The target is a FLYWCH-type domain-containing protein from Trichinella: MADVPELRLVQNRCGGMSLVHEGRAYKLKRAGRQKYWRCSKDKKGCGGAIWTNLDVTSVIKQNDHIESCPVDEHLAYKMEKRQF

The starting design is a minibinder of 63 residues: SNIDVDAMSDAELVDAAFALLYEIMDSDLSKRMKHRYINLTDESLDDGDYKRAVRYALEALAQ

This is the structural model for those sequences.
């Protein structure tokens, strides 16, 4: 694998979209002129968040995750595999 | 700036809440306070309580 995308979109089998970035998963919260994504662990108090362009090719702004928020560098692969 | 949440429409409140979320992320607040207020603001948005969302975001920026 020559390049690993900084941003990866993973569609789950329930029709939802997840963003995977630097080993963490995010949920789409708003799609306007930009997209706003929140850490999937937000219910556990994680305020990790990302603003991206509409194409989801660049990060415009982000907020860091809490220290206890897990990182899994293989997360995109795992999520893509379990969609079936 | 002077935001009067009681005079704003739902559409204006939602736009303000997301603009303020961006400002919270750009602020000098501690990591813990950013997490607290981003979570409170987003939970208020999910609940459809847009006035509460804007009030939390303004409170964060007034720290």
């Amino acid at each position: 694998m020559a390049d690993v995308p900084e941003l990866r979109l993973v569609q789950n089998r329930c029709g939802g979209m997840s963003l995977v970035h630097e080993g963490r998963a995010y949920k789409l919260k708003r799609a306007g002129r930009q997209k706003y994504w929140r850490c999937s662990k937000d219910k556990k108090g994680c305020g990790g968040a990302i603003w991206t362009n509409l194409d989801v090719t660049s990060v415009i702004k982000q907020n860091d995750h809490i220290e206890s928020c897990p990182v899994d560098e293989h997360l995109a692969y795992k999520m893509e595999k379990r969609q079936f | 700036s002077n935001i009067d949440v009681d005079a704003m429409s739902d559409a204006e409140l939602v736009d303000a809440a997301f603009a303020l979320l961006y400002e919270i992320m750009d602020s000098d607040l501690s990591k813990r306070m950013k997490h607290r207020y981003i979570n409170l603001t987003d939970e208020s948005l999910d609940d459809g309580d847009y006035k509460r969302a804007v009030r939390y975001a303004l409170e964060a920026l007034a720290q």

The site spreads across the target's strands and neighbouring loops. The strands offer a hydrophobic patch made of Tyr36, Ala49, Trp51 and Ile60, along with the positively charged Lys29, Arg30, Arg38 and Lys61. The loops around Gly45, Gly47 and Asp64 offer backbone groups for hydrogen bonding. The binder meets this surface with two helices, the first over the hydrophobic patch and the second beside target Arg38 and the loops.

Nothing here is measured: structures and outcomes alike are computed predictions. Each design is built on the best one so far, called the reference, and compared with it. Swaps always refer to the binder.

Q: Does His35Asn compromise binding relative to the starting design?

A: No, it is a large predicted improvement. On the second helix, His35 lies against target Cys46, Gly47, His65 and Ile66 and hydrogen bonds to the backbone of Gly47 and Asp64. Asn35 keeps only the bond to Gly47. A small amide may fit these loops more comfortably than a ring, though the contacts alone do not explain the gain. This design becomes the reference.

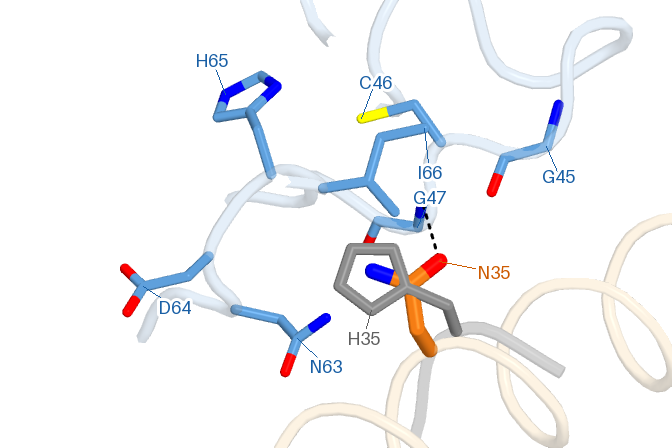
His35Asn near target Gly47, Asp64, His65 and Ile66, with the old side chain in gray, the new one in orange and target residues in blue. These views use one predicted model apiece and draw its polar contacts as dashes; the description keeps to bonds found in a majority of the models.

Q: Is there any binding benefit from Lys34Gln?

A: None. It is predicted to be a serious liability. Lysine and glutamine at this second-helix position both merely graze target Asn63, and binder Asn35 even adds contacts with target Gly47 and Asp64. Nothing in these contacts accounts for so large a drop, and Lys34 stays.

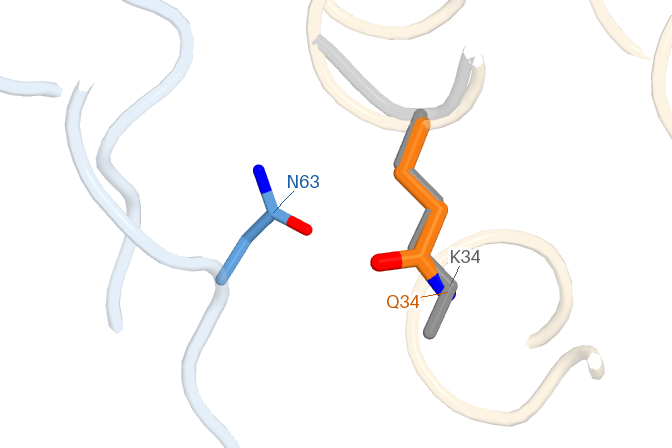
Lys34Gln beside target Asn63.

Q: Compare Tyr22Trp/Met25Leu/Asn39Tyr with the reference: which binds the target more tightly?

A: The reference, by a wide predicted margin. On the first helix, Trp22 keeps the tyrosine's contacts with target Trp51, Ile60 and Lys61 and adds Gln34, while Leu25 gains target Gln62 but loses the methionine's reach to Tyr36 and Ala49. On the second helix, Tyr39 rests against target Asp42 and Gly45, giving up the asparagine's hydrogen bonds to target Arg38 and the Gly45 backbone. Either loss could matter, but the swaps come together and none can be singled out.

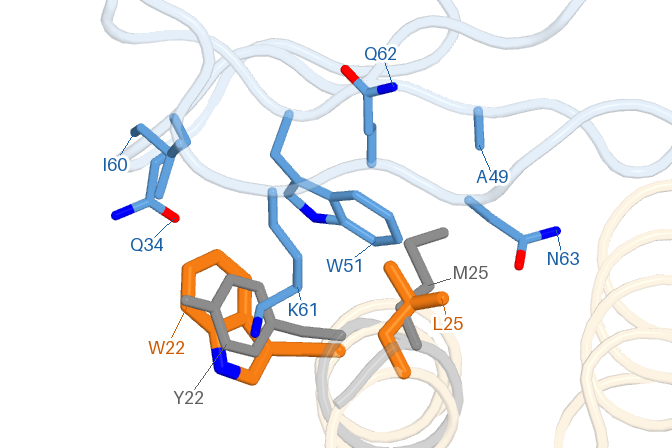
Met25Leu and Tyr22Trp with target Ala49, Trp51, Ile60 and Lys61.

Q: Does Tyr22Leu compromise binding relative to the reference?

A: Yes, predicted binding weakens. Leu22 still meets target Trp51 and Lys61 but falls short of Ile60, and binder Met25 loses touch with target Ala49. Being hydrophobic seems insufficient here, perhaps because it takes a ring to span this part of the patch.

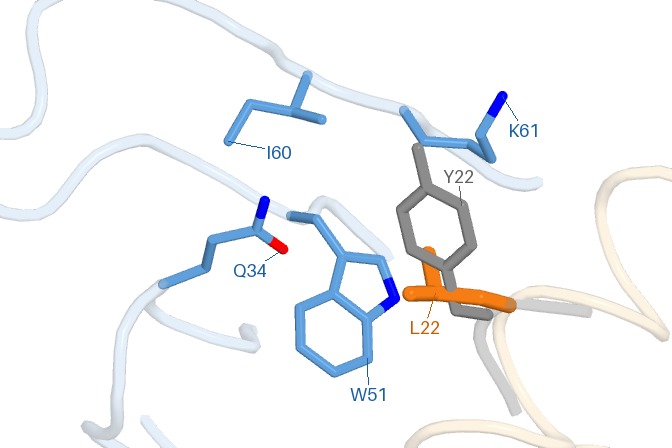
Tyr22Leu among target Gln34, Trp51, Ile60 and Lys61.

Q: Does Tyr22Glu bring any binding benefit?

A: None; the prediction is worse. Glu22 forms a salt bridge with target Lys61 and still touches Trp51, but like leucine it loses Ile60. A charge pair apparently does not repay the loss of aromatic packing, and a carboxylate is costly to strip of water beside a hydrophobic surface. The reference keeps Tyr22.

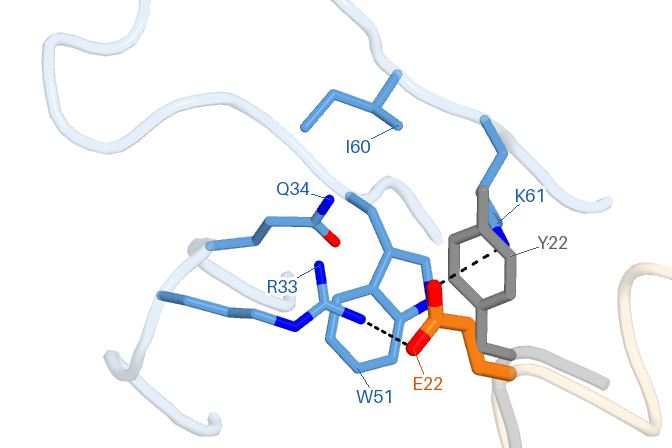
Tyr22Glu facing target Trp51, Ile60 and Lys61.

Q: Set Tyr22Phe/Lys34Gln/Asp42Trp against the reference: which should bind more tightly?

A: The reference is predicted to, by far. The variant cannot be placed reliably on the target, so its contacts are unknown. In the reference, binder Asp42 on the second helix hydrogen bonds to target Tyr36 and forms a salt bridge with target Arg38, a pairing tryptophan cannot reproduce. That is a plausible cost, but Lys34Gln is already very damaging alone, and the effect of removing the Tyr22 hydroxyl cannot be separated out.

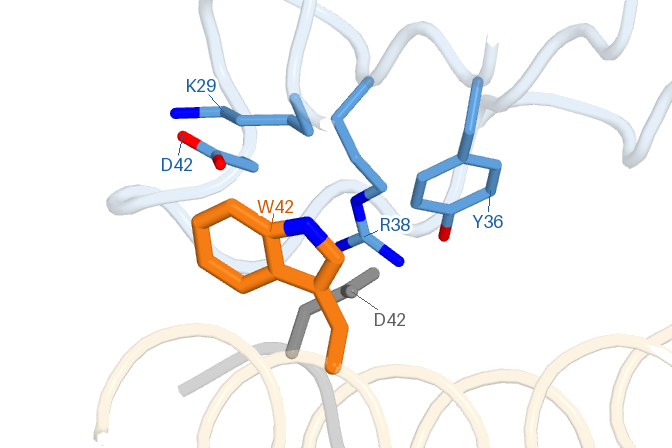
Binder swap Asp42Trp with the target's Lys29, Tyr36, Arg38 and Asp42.

Q: Does Tyr22Trp/Asp26Tyr/Asp46Asn compromise binding?

A: Yes, the predicted loss is large. Trp22 contacts target Trp51 and Ile60 but no longer Lys61. Tyr26, on the first helix, leans on that lysine without the aspartate's salt bridge. Asn46, on the second, only brushes target Lys29, with which Asp46 makes a salt bridge. Lost charge pairing or added bulk could be responsible, and this design cannot tell them apart.

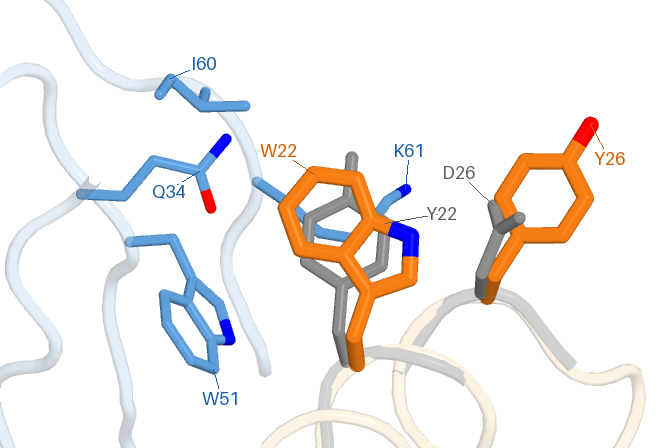
Tyr22Trp and Asp26Tyr near target Trp51, Ile60 and Lys61.

Q: Is there any binding benefit from Asp26Gly?

A: Yes, a predicted benefit. Asp26 lies against target Lys61 and pairs with its charge, whereas Gly26 hardly reaches it. The contacts give no direct reason for the gain, and glycine usually destabilizes a helix. One possibility is that this salt bridge is worth little in competition with water, and that removing the side chain gives the lysine room. Gly26 joins Asn35 in the new reference.

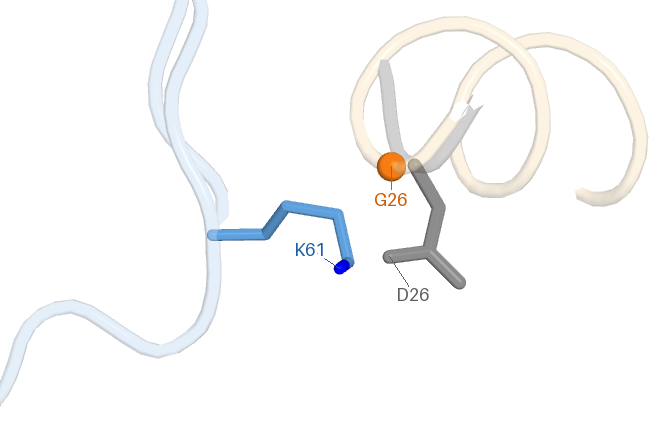
Asp26Gly beside target Lys61.

Q: Compare the Lys34Ser variant with the reference: which binds more tightly?

A: Neither; they are predicted to be about equivalent. Ser34 turns the lysine's faint contact with target Asn63 into a hydrogen bond. Binder Tyr22 gains a backbone hydrogen bond with target Lys61, and binder Asn35 trades a bond it now makes to the target's Gly45 backbone for one to Asp64. Extra hydrogen bonds need not mean a better design. Lys34 stays, although the tolerance of serine suggests that lost charge alone does not explain the glutamine result.

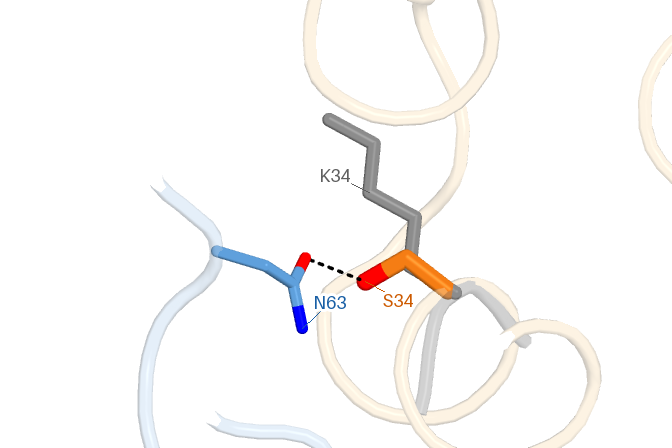
Lys34Ser next to target Asn63.

Q: Does Ile38Lys compromise binding relative to the reference?

A: Yes, it is predicted to do so severely. Ile38, on the second helix, nestles against target Arg38 and Asn63, and with lysine there no dependable arrangement of the complex emerges. A likely reason is that a compact hydrophobic group gives way to a long, positively charged one next to a positive arginine.

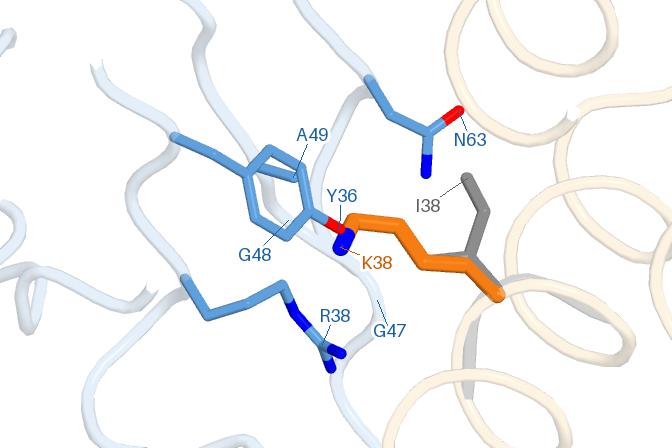
Ile38Lys laid onto the earlier design's pose, near target Tyr36, Arg38 and Asn63.

Q: Does Phe18Leu/Leu21Ala/Gly26Pro offer any binding benefit?

A: None. It is a major predicted liability, and the binder's placement becomes uncertain. In the reference, Phe18 sits against target Arg30, Tyr36 and Trp51, Leu21 meets target Tyr36, and Gly26 skims target Lys61. All three lie on the first helix, so the swaps may both thin its hydrophobic face and distort it, since proline lacks the backbone hydrogen a helix uses. Their separate costs are unknown.

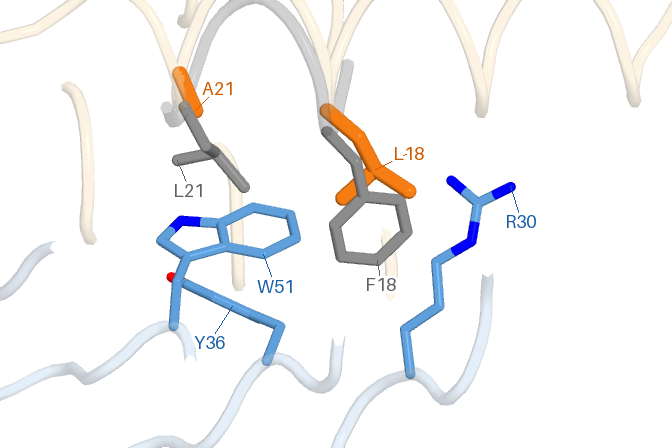
Phe18Leu and Leu21Ala laid onto the earlier design's pose, with target Arg30, Tyr36 and Trp51.

Q: Between Phe18Tyr/Tyr22Ser/Ser44Tyr and the reference, which binds more tightly?

A: The reference does, in the prediction. Tyr18 keeps the phenylalanine's partners, and position 44 on the second helix makes no lasting target contact with either side chain. Ser22 hydrogen bonds to target Lys61 and still touches Trp51, but loses the ring's packing against Ile60 and Lys61. This echoes the leucine and glutamate results at position 22, although the swap is not isolated here.

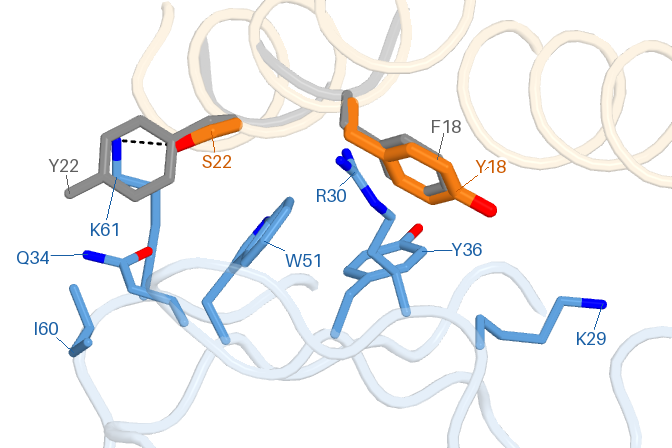
Phe18Tyr and Tyr22Ser with target Arg30, Tyr36, Trp51, Ile60 and Lys61.

Q: Does Ile38Tyr compromise binding?

A: Yes, predicted binding falls sharply. As with lysine, the complex is too uncertain to show what replaces the isoleucine's contacts with target Arg38 and Asn63. Tyrosine is neutral, so charge repulsion cannot explain both results. Both replacements are longer and more polar than isoleucine, which suggests a tight space suited to a compact hydrophobic side chain.

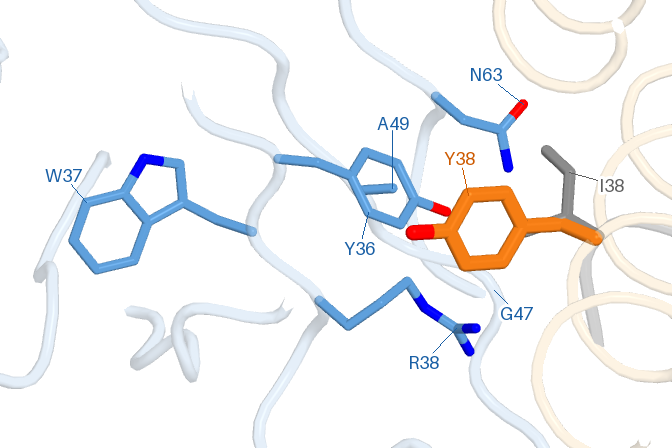
Ile38Tyr laid onto the earlier design's pose, near target Tyr36, Arg38, Ala49 and Asn63.

Q: Is there any binding benefit from Asp15Leu?

A: None. It is a predicted liability. Asp15, on the first helix, forms a salt bridge with target Arg30, which Leu15 scarcely contacts. Binder Asn35 also loses its hydrogen bond to the target's Gly45 backbone. Unlike the charge pair at position 26, this one appears useful, so each salt bridge has to be judged in its own setting.

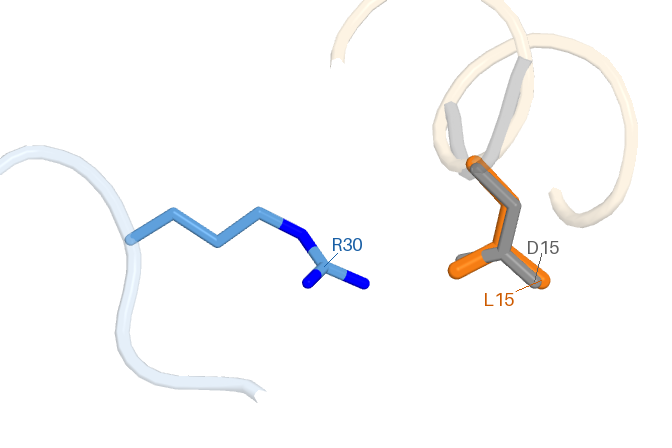
Asp15Leu beside target Arg30.

Q: Compare Phe18Tyr/Tyr22Phe/Glu43Tyr with the reference: which binds more tightly?

A: The variant is predicted to. Tyr18 still lies against target Arg30, Tyr36 and Trp51, and Phe22 against target Trp51, Ile60 and Lys61. On the second helix, where Glu43 has no consistent partner, Tyr43 rests on the target's Asp42 and hydrogen bonds to its backbone. Binder Ile38 meanwhile loses contact with target Arg38. Extending the interface while preserving its aromatic packing may explain the gain, but the credit belongs to the set. All three swaps enter the reference.

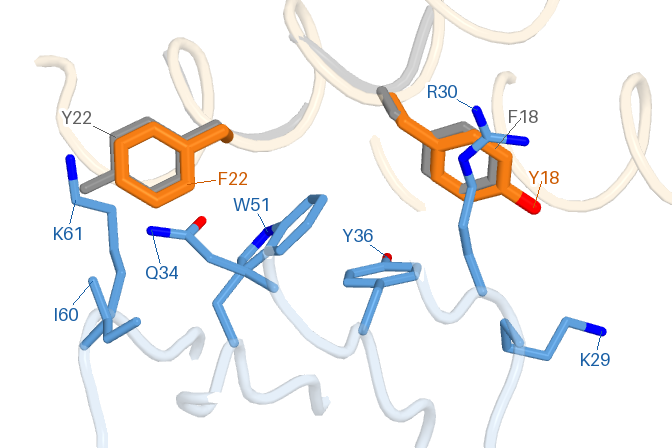
Tyr22Phe and Phe18Tyr with target Arg30, Tyr36, Trp51, Ile60 and Lys61.

Q: Does Phe22Tyr/Glu23Asp/Asp28Gly compromise binding relative to this reference?

A: No, it roughly matches it in predicted binding. Either ring at position 22 meets target Trp51, Ile60 and Lys61. Position 23 on the first helix and position 28 in the following loop have no stable target contact before or after. The hydroxyl at position 22 therefore seems to matter little, unless the swaps offset one another. The reference is unchanged.

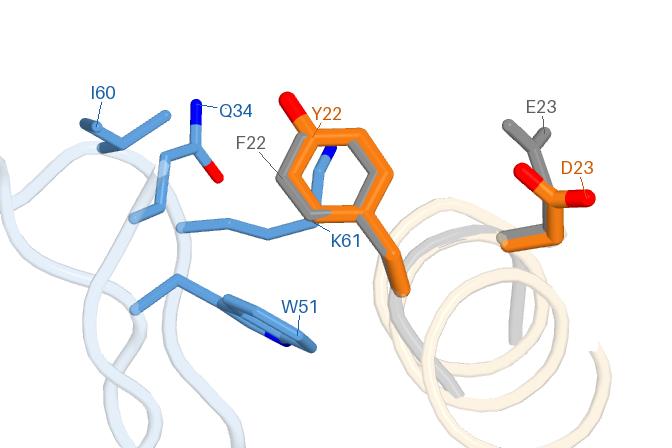
Phe22Tyr and Glu23Asp with target Gln34, Trp51, Ile60 and Lys61.

Q: Does Leu21Phe bring any binding benefit?

A: None; predicted binding is weaker. Both side chains contact target Tyr36, but with Phe21 present, binder Asp42 no longer packs against that tyrosine, although binder Ile38 regains target Arg38. The larger ring finds no new partner and may disturb the fit around Tyr36. Leu21 stays.

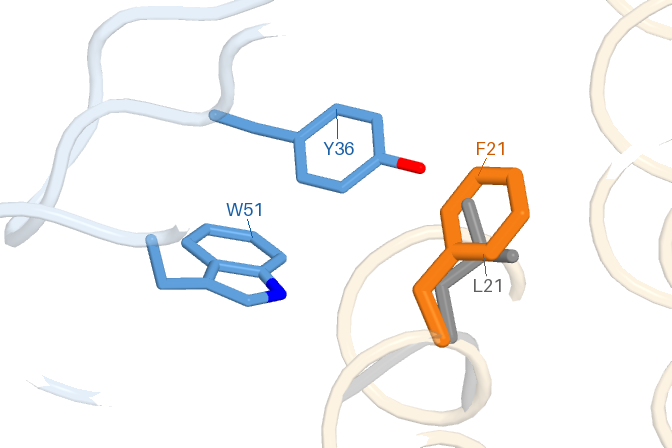
Leu21Phe near target Tyr36 and Trp51.

The best design carries Phe18Tyr/Tyr22Phe/Asp26Gly/His35Asn/Glu43Tyr and is predicted to bind far better than the start: SNIDVDAMSDAELVDAAYALLFEIMGSDLSKRMKNRYINLTDYSLDDGDYKRAVRYALEALAQ

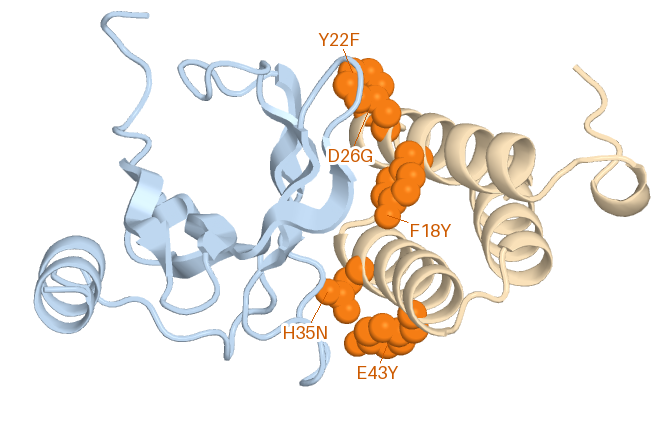
The whole final complex, with the target in pale blue, the binder in pale orange and the side chains that differ from the start as orange spheres.

So what does this target want from a binder? On the first helix, the predictions favor a hydrophobic face over target Tyr36, Trp51 and Ile60: phenylalanine or tyrosine at positions 18 and 22, leucine at 21, and methionine at 25, though that methionine is never tested alone. They also favor aspartate at 15, opposite target Arg30, and glycine over aspartate at 26.

On the second helix, they favor a small amide at 35 to bond with the target's loop backbone, and a compact isoleucine at 38. The best design also has Asn39 bonding to target Arg38 and Gly45, Asp42 engaging target Tyr36 and Arg38, Tyr43 reaching the target's Asp42, and Lys31 pairing with target Asp64. Binder Asp46 pairs with target Lys29 and Lys43, despite lying near the target's like-charged Asp42. No single swap establishes the worth of these additional contacts.

The predictions argue against lysine or tyrosine at 38, glutamine at 34, phenylalanine at 21, leucine at 15 and giving up the ring at 22. Tryptophan at 22 or 42 and proline at 26 appear only in combinations that fare badly, so they call for caution. Overall, the predictions favor moderately sized rings on the hydrophobic patch, acidic partners for selected basic residues around it, and a small polar side chain against the loop at target Gly47.